# A helical minibinder for a bacterial PIN domain protein

The starting design is a 77-residue minibinder that rests its first and third helices against the target, a putative nucleic acid-binding protein from bacteria that contains a PIN domain. All structures and outcomes here are model predictions, untested by experiment.

Target sequence: MKIVSNTGPIIALAKIGKLGLLKEIAPEVLIPLTIYRELFAKVGRESQVIDQALADFMRVTEVKEIDPVITIAIAGLDEGEKQAIALASTFSEELVLLLDDRAGRRVAQKLGFSTTGSIGVLLRLKEKGAIENVGLLLSEMRDRGYWLDDKVIEVAKRLAGEND

Starting design: KKKKKKKKKKLSERERNRLLLDWFTLVDILADAADSDDDDDDDDDDDDDDFTKFFSKLNDGELDRWIDYLRRFLRAI

Computed backbone of the complex, before any changes:
Amino acid sequence: MKIVSNTGPIIALAKIGKLGLLKEIAPEVLIPLTIYRELFAKVGRESQVIDQALADFMRVTEVKEIDPVITIAIAGLDEGEKQAIALASTFSEELVLLLDDRAGRRVAQKLGFSTTGSIGVLLRLKEKGAIENVGLLLSEMRDRGYWLDDKVIEVAKRLAGEND
Amino acid sequence: KKKKKKKKKKLSERERNRLLLDWFTLVDILADAADSDDDDDDDDDDDDDDFTKFFSKLNDGELDRWIDYLRRFLRAI
């Protein structure tokens, strides 16, 4: 299984010091070349953690020619989500798209792709014993600028069995 | 009659990965339905029926059952 991701989730996980745990979910995390350039331009303090991931389990991958049906379906999305879905469309293997907003996830789902976000990642990591508390990490992500509604955090805590 | 013990069938790696991918997507759909601060429940959204609208209409008891199902699903994988 592979993860294909845009920049938002990568930066968010790096900011809370949990980016390295993605390899517990998938042995390989792919990012498109254009998303890699965006990461390089935007990272400050996170750059060391991102460089470590690129030396380990993250790979920069060139987006090849894609089906015109895919190109049309993604046309309304931001560039990061376009490139992530475009890259995913070039594989026939089992993969999950790690996307941080609703519009990209909906388009990917309509195209038949499996999707996840930060919540699914943290829930799976807790199930594997790699983290102890999903609710605390979601609160930390929000404190660092990742937009999360209170109702969404409450549902995530219930899914994690954290009913405090 | 002798009752057969229910034998748990071991999932293949392919079956396990498929189920995990489905679990991820269902968690996304449930979380997106909970993110309802946009006032789109009464809007003429021309999107046809989707799982987000289904999950957004669940009462508390129905939501609890789905949450319990998804937790059990993950443990079974």

Helix 1 supplies most of the interface. Binder Leu20, Leu21 and Phe24 cover a surface that includes target Met1, Val96 and Arg124, while binder Thr25 pairs backbone to backbone with target Thr115. Binder Asp28 and Asp32 form salt bridges with target Arg105. Helix 3 lies against target Glu127, Arg158 and Leu159.

Each variant is made from the template, the best design so far. Residues belong to the binder unless marked as the target's.

## The helix 1 face and its helix 3 neighbors

Computed against the template, Leu21Met, Leu30Phe and Arg71Lys are strongly negative for binding. In the template, Leu21 nestles among target Met1, Glu94, Val96 and Ser114, and both Leu30 and Arg71 touch target Leu159. The variant cannot be placed reliably, so its contacts are unknown. A flexible methionine or bulky phenylalanine may fit poorly where leucine sits, but no single change can be blamed.

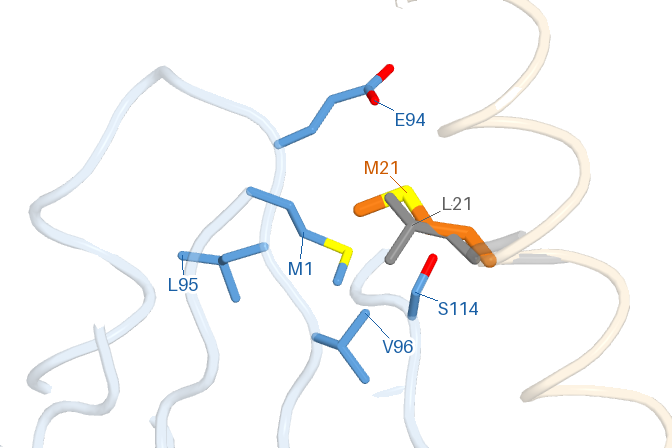
Leu21Met beside target Met1, Glu94, Val96 and Ser114, with the old side chain gray, the new one orange and target residues blue. Only one of the repeated predictions is pictured each time, with dashes for its possible hydrogen bonds; only those that persist from model to model count as bonds in the text.

Arg18Lys and Ala34Gly are evaluated together for their effect on binding, and the prediction is unfavorable. Position 18 only grazes target Glu94 with either side chain. Ala34 rests on target Val155, a contact that glycine gives up. Losing the methyl group, along with glycine's tendency to loosen helices, probably outweighs a new contact between Ile29 and target Gln109.

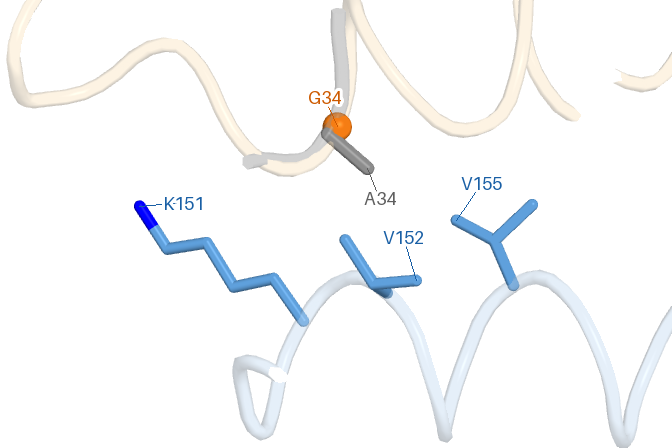
Ala34Gly near target Lys151, Val152 and Val155.

Relative to the template, Asn17Phe, Leu20Arg and Asp28Tyr greatly weaken the predicted association, and no dependable binding mode emerges. The template's Asn17 hydrogen bonds to target Glu94, and Asp28 to target Thr115 and the backbone of target Thr116 and Gly117. Tyrosine may be too large for that polar niche. Arginine at 20 would also bring a positive charge to where leucine leans on target Arg124.

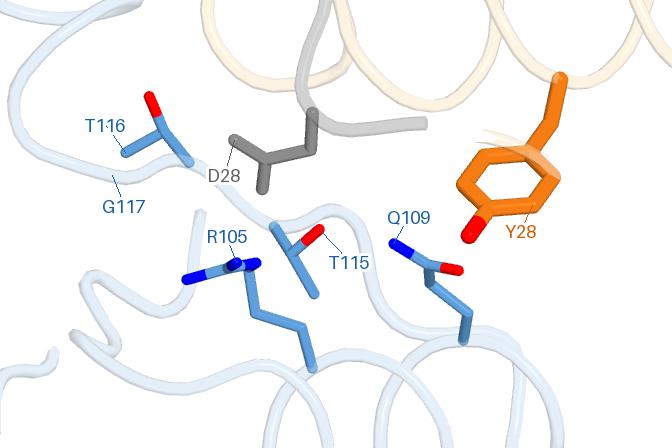
Asp28Tyr laid onto the template's pose, with target Arg105, Gln109, Thr115, Thr116 and Gly117.

For Asp28Glu, Ser36Tyr and Asp40Gln, the computed effect on binding is strongly negative, and the variant's position is uncertain. In the template, Ser36 only brushes target Lys151, and Asp40 has no lasting contact. That makes position 28 the likeliest cause: glutamate keeps the charge, but its extra methylene could push the carboxylate past aspartate's hydrogen-bond partners.

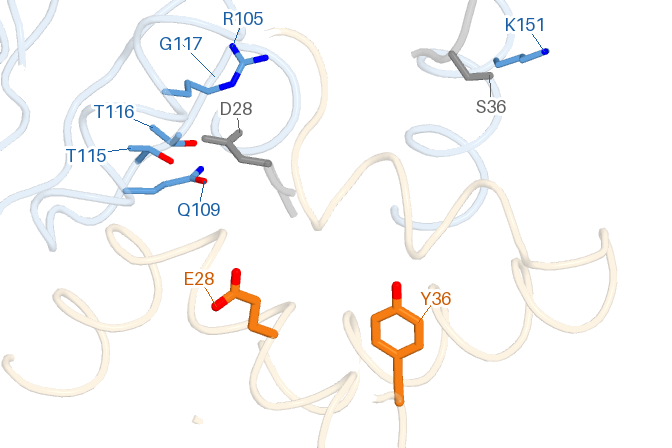
Asp28Glu and Ser36Tyr laid onto the template's pose, with target Arg105, Thr115, Thr116 and Lys151.

When Arg18Ile, Leu30Ala and Asp64Glu are evaluated, the predicted effect is highly unfavorable, with no well-defined complex. Alanine probably cannot cover target Val155 and Leu159 as Leu30 does. Glutamate could in principle preserve Asp64's salt bridge to target Arg158, and Arg18 is peripheral, so lost hydrophobic packing is a plausible explanation.

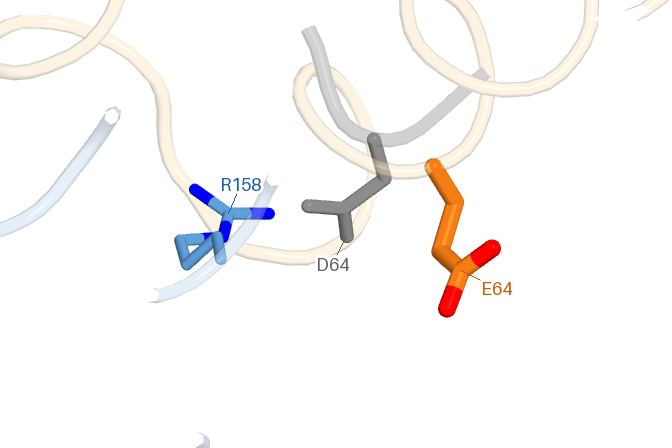
Asp64Glu laid onto the template's pose, beside target Arg158.

Compared with the template, Ala31Tyr, Asp32Gly and Arg71Gln weaken the modelled association. Where Ala31 hardly reaches the target, tyrosine meets target Ile119, Val152, Val155, Ala156 and Leu159. Gln71 adds hydrogen bonds to the backbone of target Arg158 and Leu159. However, Gly32 loses the salt bridge to target Arg105, and Asp28 lets go of target Thr116 and Gly117 while gaining a bond to target Gln109. These losses may mask a benefit from filling the space at 31, or the large ring may help cause them.

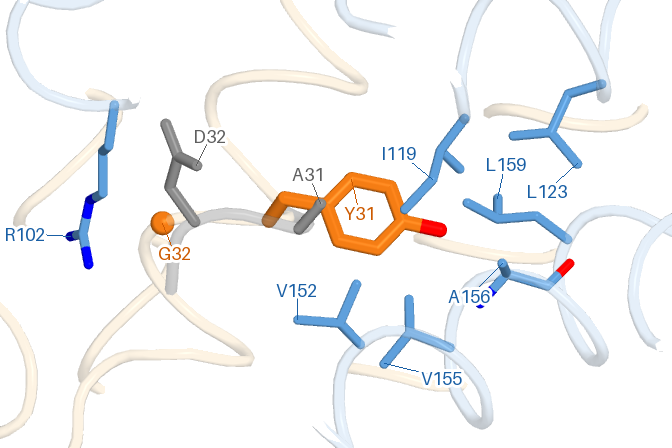
Ala31Tyr and Asp32Gly with target Arg102, Ile119, Val152, Val155, Ala156 and Leu159.

Leu21Phe, Asp28Glu and Ser36Ala, computed against the template, come out strongly negative for binding. There is no trustworthy pose to inspect. Asp28Glu recurs with different companions, supporting the idea that the site by target Thr115 resists a longer side chain. Phenylalanine could also crowd the spot that Leu21 fills beside target Val96 and Ser114.

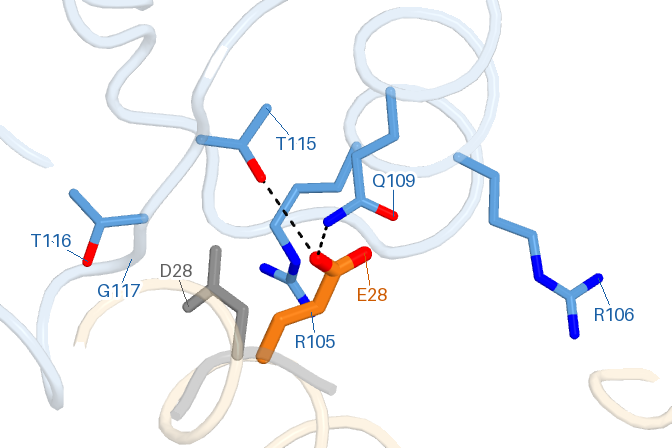
Asp28Glu among target Arg105, Arg106, Gln109, Thr115, Thr116 and Gly117.

The pair Arg18Glu and Ala31Glu is assessed for binding, and the prediction is highly unfavorable, without a settled placement. The template suggests why: Arg18 lies near target Glu94, which would repel a glutamate, and Ala31 faces target Ile119 and Val152. A carboxylate in those nonpolar surroundings would probably shed water with little compensation.

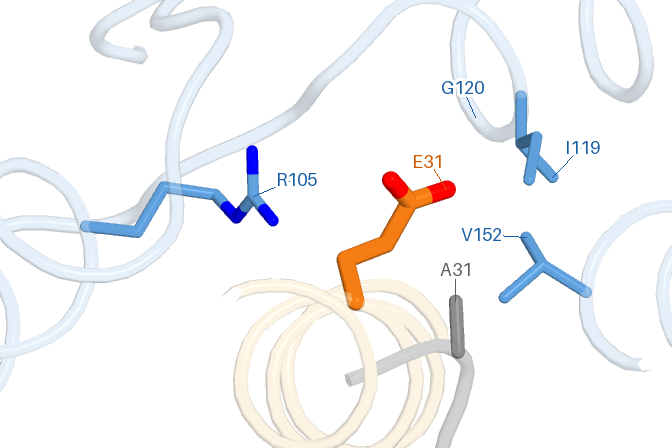
Ala31Glu laid onto the template's pose, with target Arg105, Ile119, Gly120 and Val152.

Relative to the template, Leu20Gln, Leu30Ile and Asp64Asn are predicted to weaken the association greatly. The complex is unresolved, and each change has a possible cost. Glutamine puts a polar group where Leu20 covers target Met1, isoleucine alters the shape presented to target Val155 and Leu159, and asparagine cannot form the salt bridge to target Arg158.

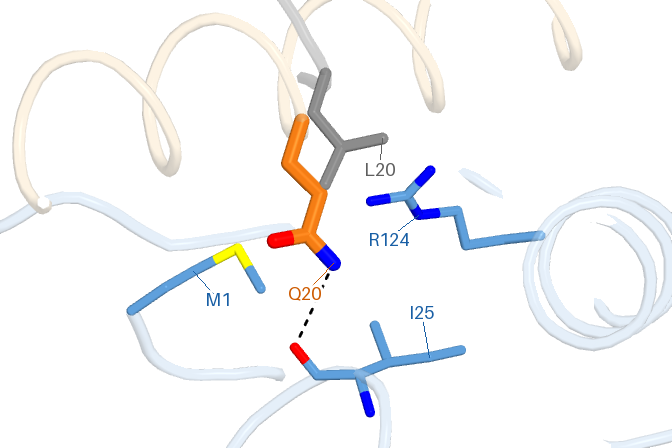
Leu20Gln beside target Met1, Ile25 and Arg124.

The computed outcome of Arg14His with Asn17Pro is strongly negative for binding, and no clear docking position remains. The template's Arg14 only skims target Glu94, whereas Asn17 hydrogen bonds to it. Proline cannot make that bond and lacks the backbone NH that a helix relies on, so it may distort helix 1 just ahead of Leu20 and Leu21.

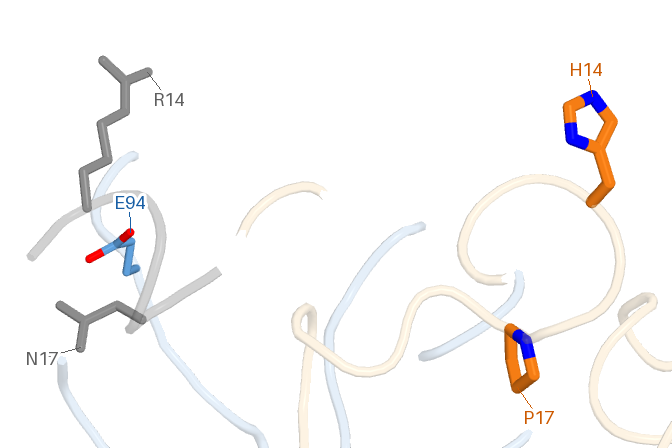
Asn17Pro and Arg14His laid onto the template's pose, near target Glu94.

## Helix 3 beside target Arg124 and Arg158

Asp60Glu and Leu74Asn are evaluated for their effect on binding, and the prediction is favorable. Asp60 has no stable partner, but the longer glutamate reaches target Arg158 to form a salt bridge. Asn74 keeps leucine's contact with target Glu127 and adds hydrogen bonds to target Arg124 and the backbone of target Leu123. Trp23 also comes to rest on target Arg124. Polar side chains seem to suit these charged edges, though the contributions cannot be separated. Both changes enter the template.

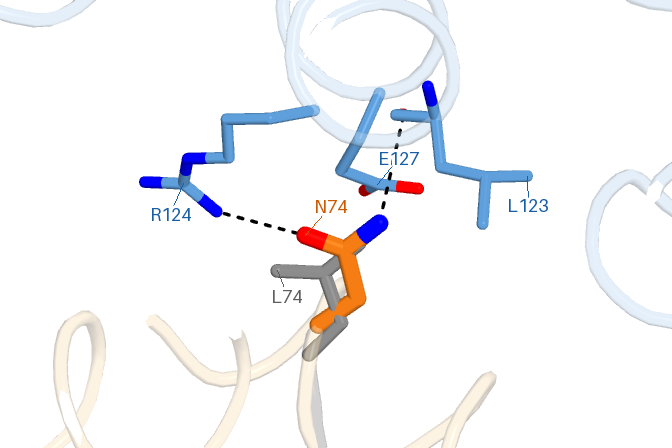
Leu74Asn with target Leu123, Arg124 and Glu127.

## The middle of helix 1 and the interface edges

Relative to this template, Asn17Val, Asp28Ser and Ala34Val strengthen the predicted association. Val17 trades a hydrogen bond for packing against target Met1 and Glu94. Ser28 gives up the backbone bonds to target Thr116 and Gly117, but keeps a bond to target Thr115 and adds one to target Gln109. Val34 extends alanine's contact with target Val155 to target Val152. Elsewhere, Arg18 gains a salt bridge to target Glu94, while Leu30 loses touch with target Val155. Alongside the tyrosine and glutamate variants, this suggests that compactness matters more than charge at 28. All three changes are carried forward.

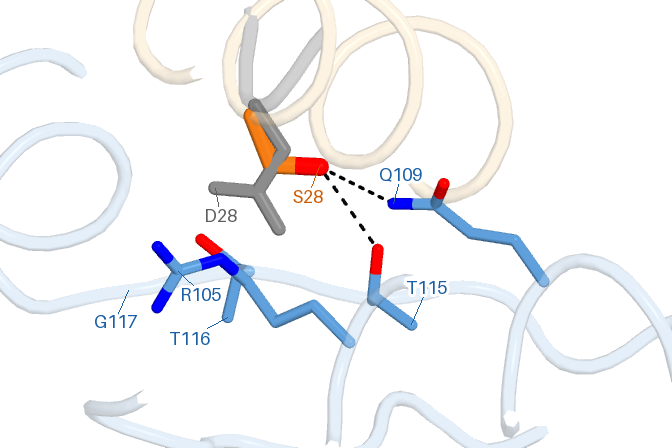
Asp28Ser among target Arg105, Gln109, Thr115, Thr116 and Gly117.

Computed against the updated template, Leu20Arg, Val34Ile and Asp38Glu are strongly negative for binding, and the binder has no reliable position. Leu20Arg again risks repulsion from target Arg124. Isoleucine may overfill Val34's place against target Val152 and Val155, and glutamate may disturb the salt bridge that Asp38 makes with target Arg102 in this template. The changes are not kept.

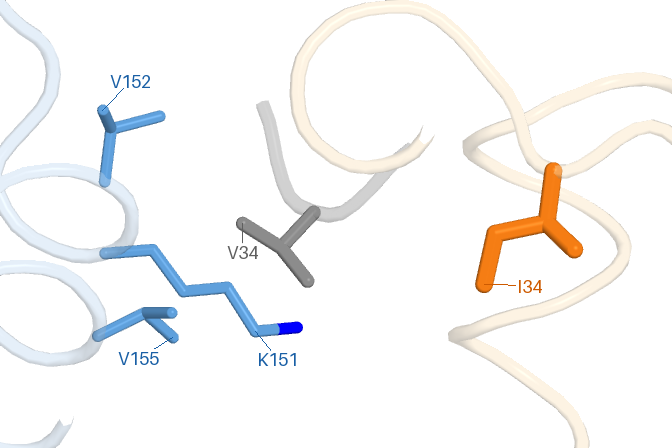
Val34Ile laid onto the template's pose, with target Lys151, Val152 and Val155.

Evaluated as a set, Asp37Trp, Asn74Tyr and Ile77Glu receive a highly unfavorable prediction, with no convincing complex. Tyrosine is unlikely to reproduce Asn74's close hydrogen bonding to target Leu123 and Arg124. Glutamate replaces the nonpolar surface that Ile77, in the terminal loop, lays on target Arg124. Asp37 scarcely contacts target Arg102, so the contacts say little about tryptophan there. The template stays as it is.

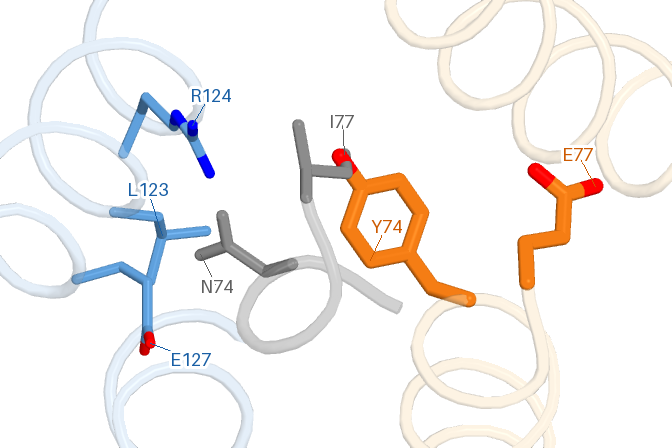
Asn74Tyr and Ile77Glu laid onto the template's pose, with target Leu123, Arg124 and Glu127.

Compared with the template, Ala31Leu, Ala33Leu and Asp64Ser strengthen the modelled association. Ala31 only grazes target Val152, whereas Leu31 fits against target Ile119, Val155 and Leu159. Ile67 also gains contact with target Val155. Position 33 has no steady contact before or after, and Ser64 gives up the salt bridge to target Arg158, which Glu60 still engages. Leu31 is the likeliest source of the gain, filling a hydrophobic space without glutamate's charge or tyrosine's bulk, although no variant isolates it. All three changes are kept.

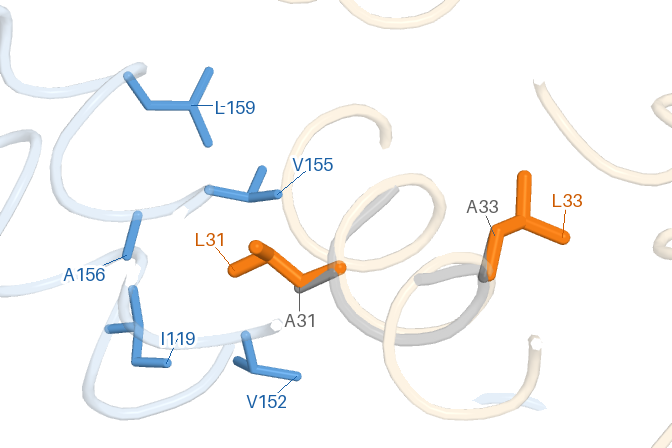
Ala31Leu and Ala33Leu with target Ile119, Val152, Val155, Ala156 and Leu159.

## The whole interface

The best design combines Asn17Val, Asp28Ser, Ala31Leu, Ala33Leu, Ala34Val, Asp60Glu, Asp64Ser and Leu74Asn. It is predicted to bind far better than the starting design, with a confidently modelled interface.

Final design: KKKKKKKKKKLSERERVRLLLDWFTLVSILLDLVDSDDDDDDDDDDDDDDFTKFFSKLNEGELSRWIDYLRRFNRAI

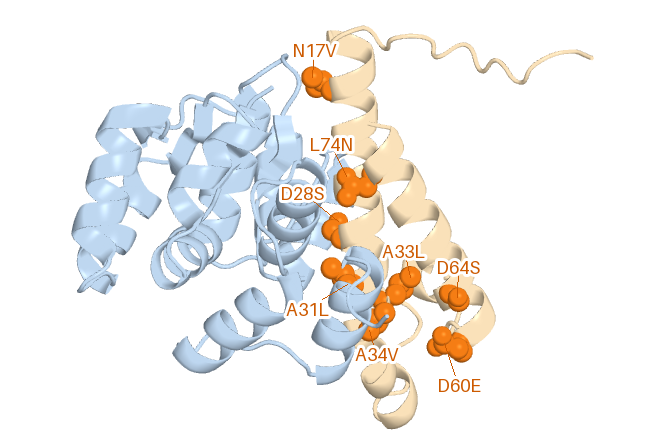
The final complex, with the target pale blue, the binder pale orange and side chains that differ from the start shown as orange spheres.

The predictions favor a hydrophobic face on helix 1 that spans two patches. Leu20, Leu21, Trp23 and Phe24 cover the region around target Met1, Val96, Leu123 and Arg124. Leu30, Leu31 and Val34, joined by Ile67 and Leu70 of helix 3, bring aliphatic side chains to the region around target Ile119, Val155 and Leu159.

Between the patches, the favored design keeps Thr25's backbone pairing with target Thr115, a small hydrogen-bonding residue at 28 and an acid at 32 for target Arg105. At the edges, it matches Arg18 to target Glu94, Glu60 to target Arg158 and Asn74 to target Arg124.

Because changes always come in groups, the cautions are inferences. The predictions argue against long side chains at 28, polar or charged ones at 20, an acid at 31, a large ring at 74, replacing the leucines at 21 and 30, and glycine or proline along the contacting stretch of helix 1.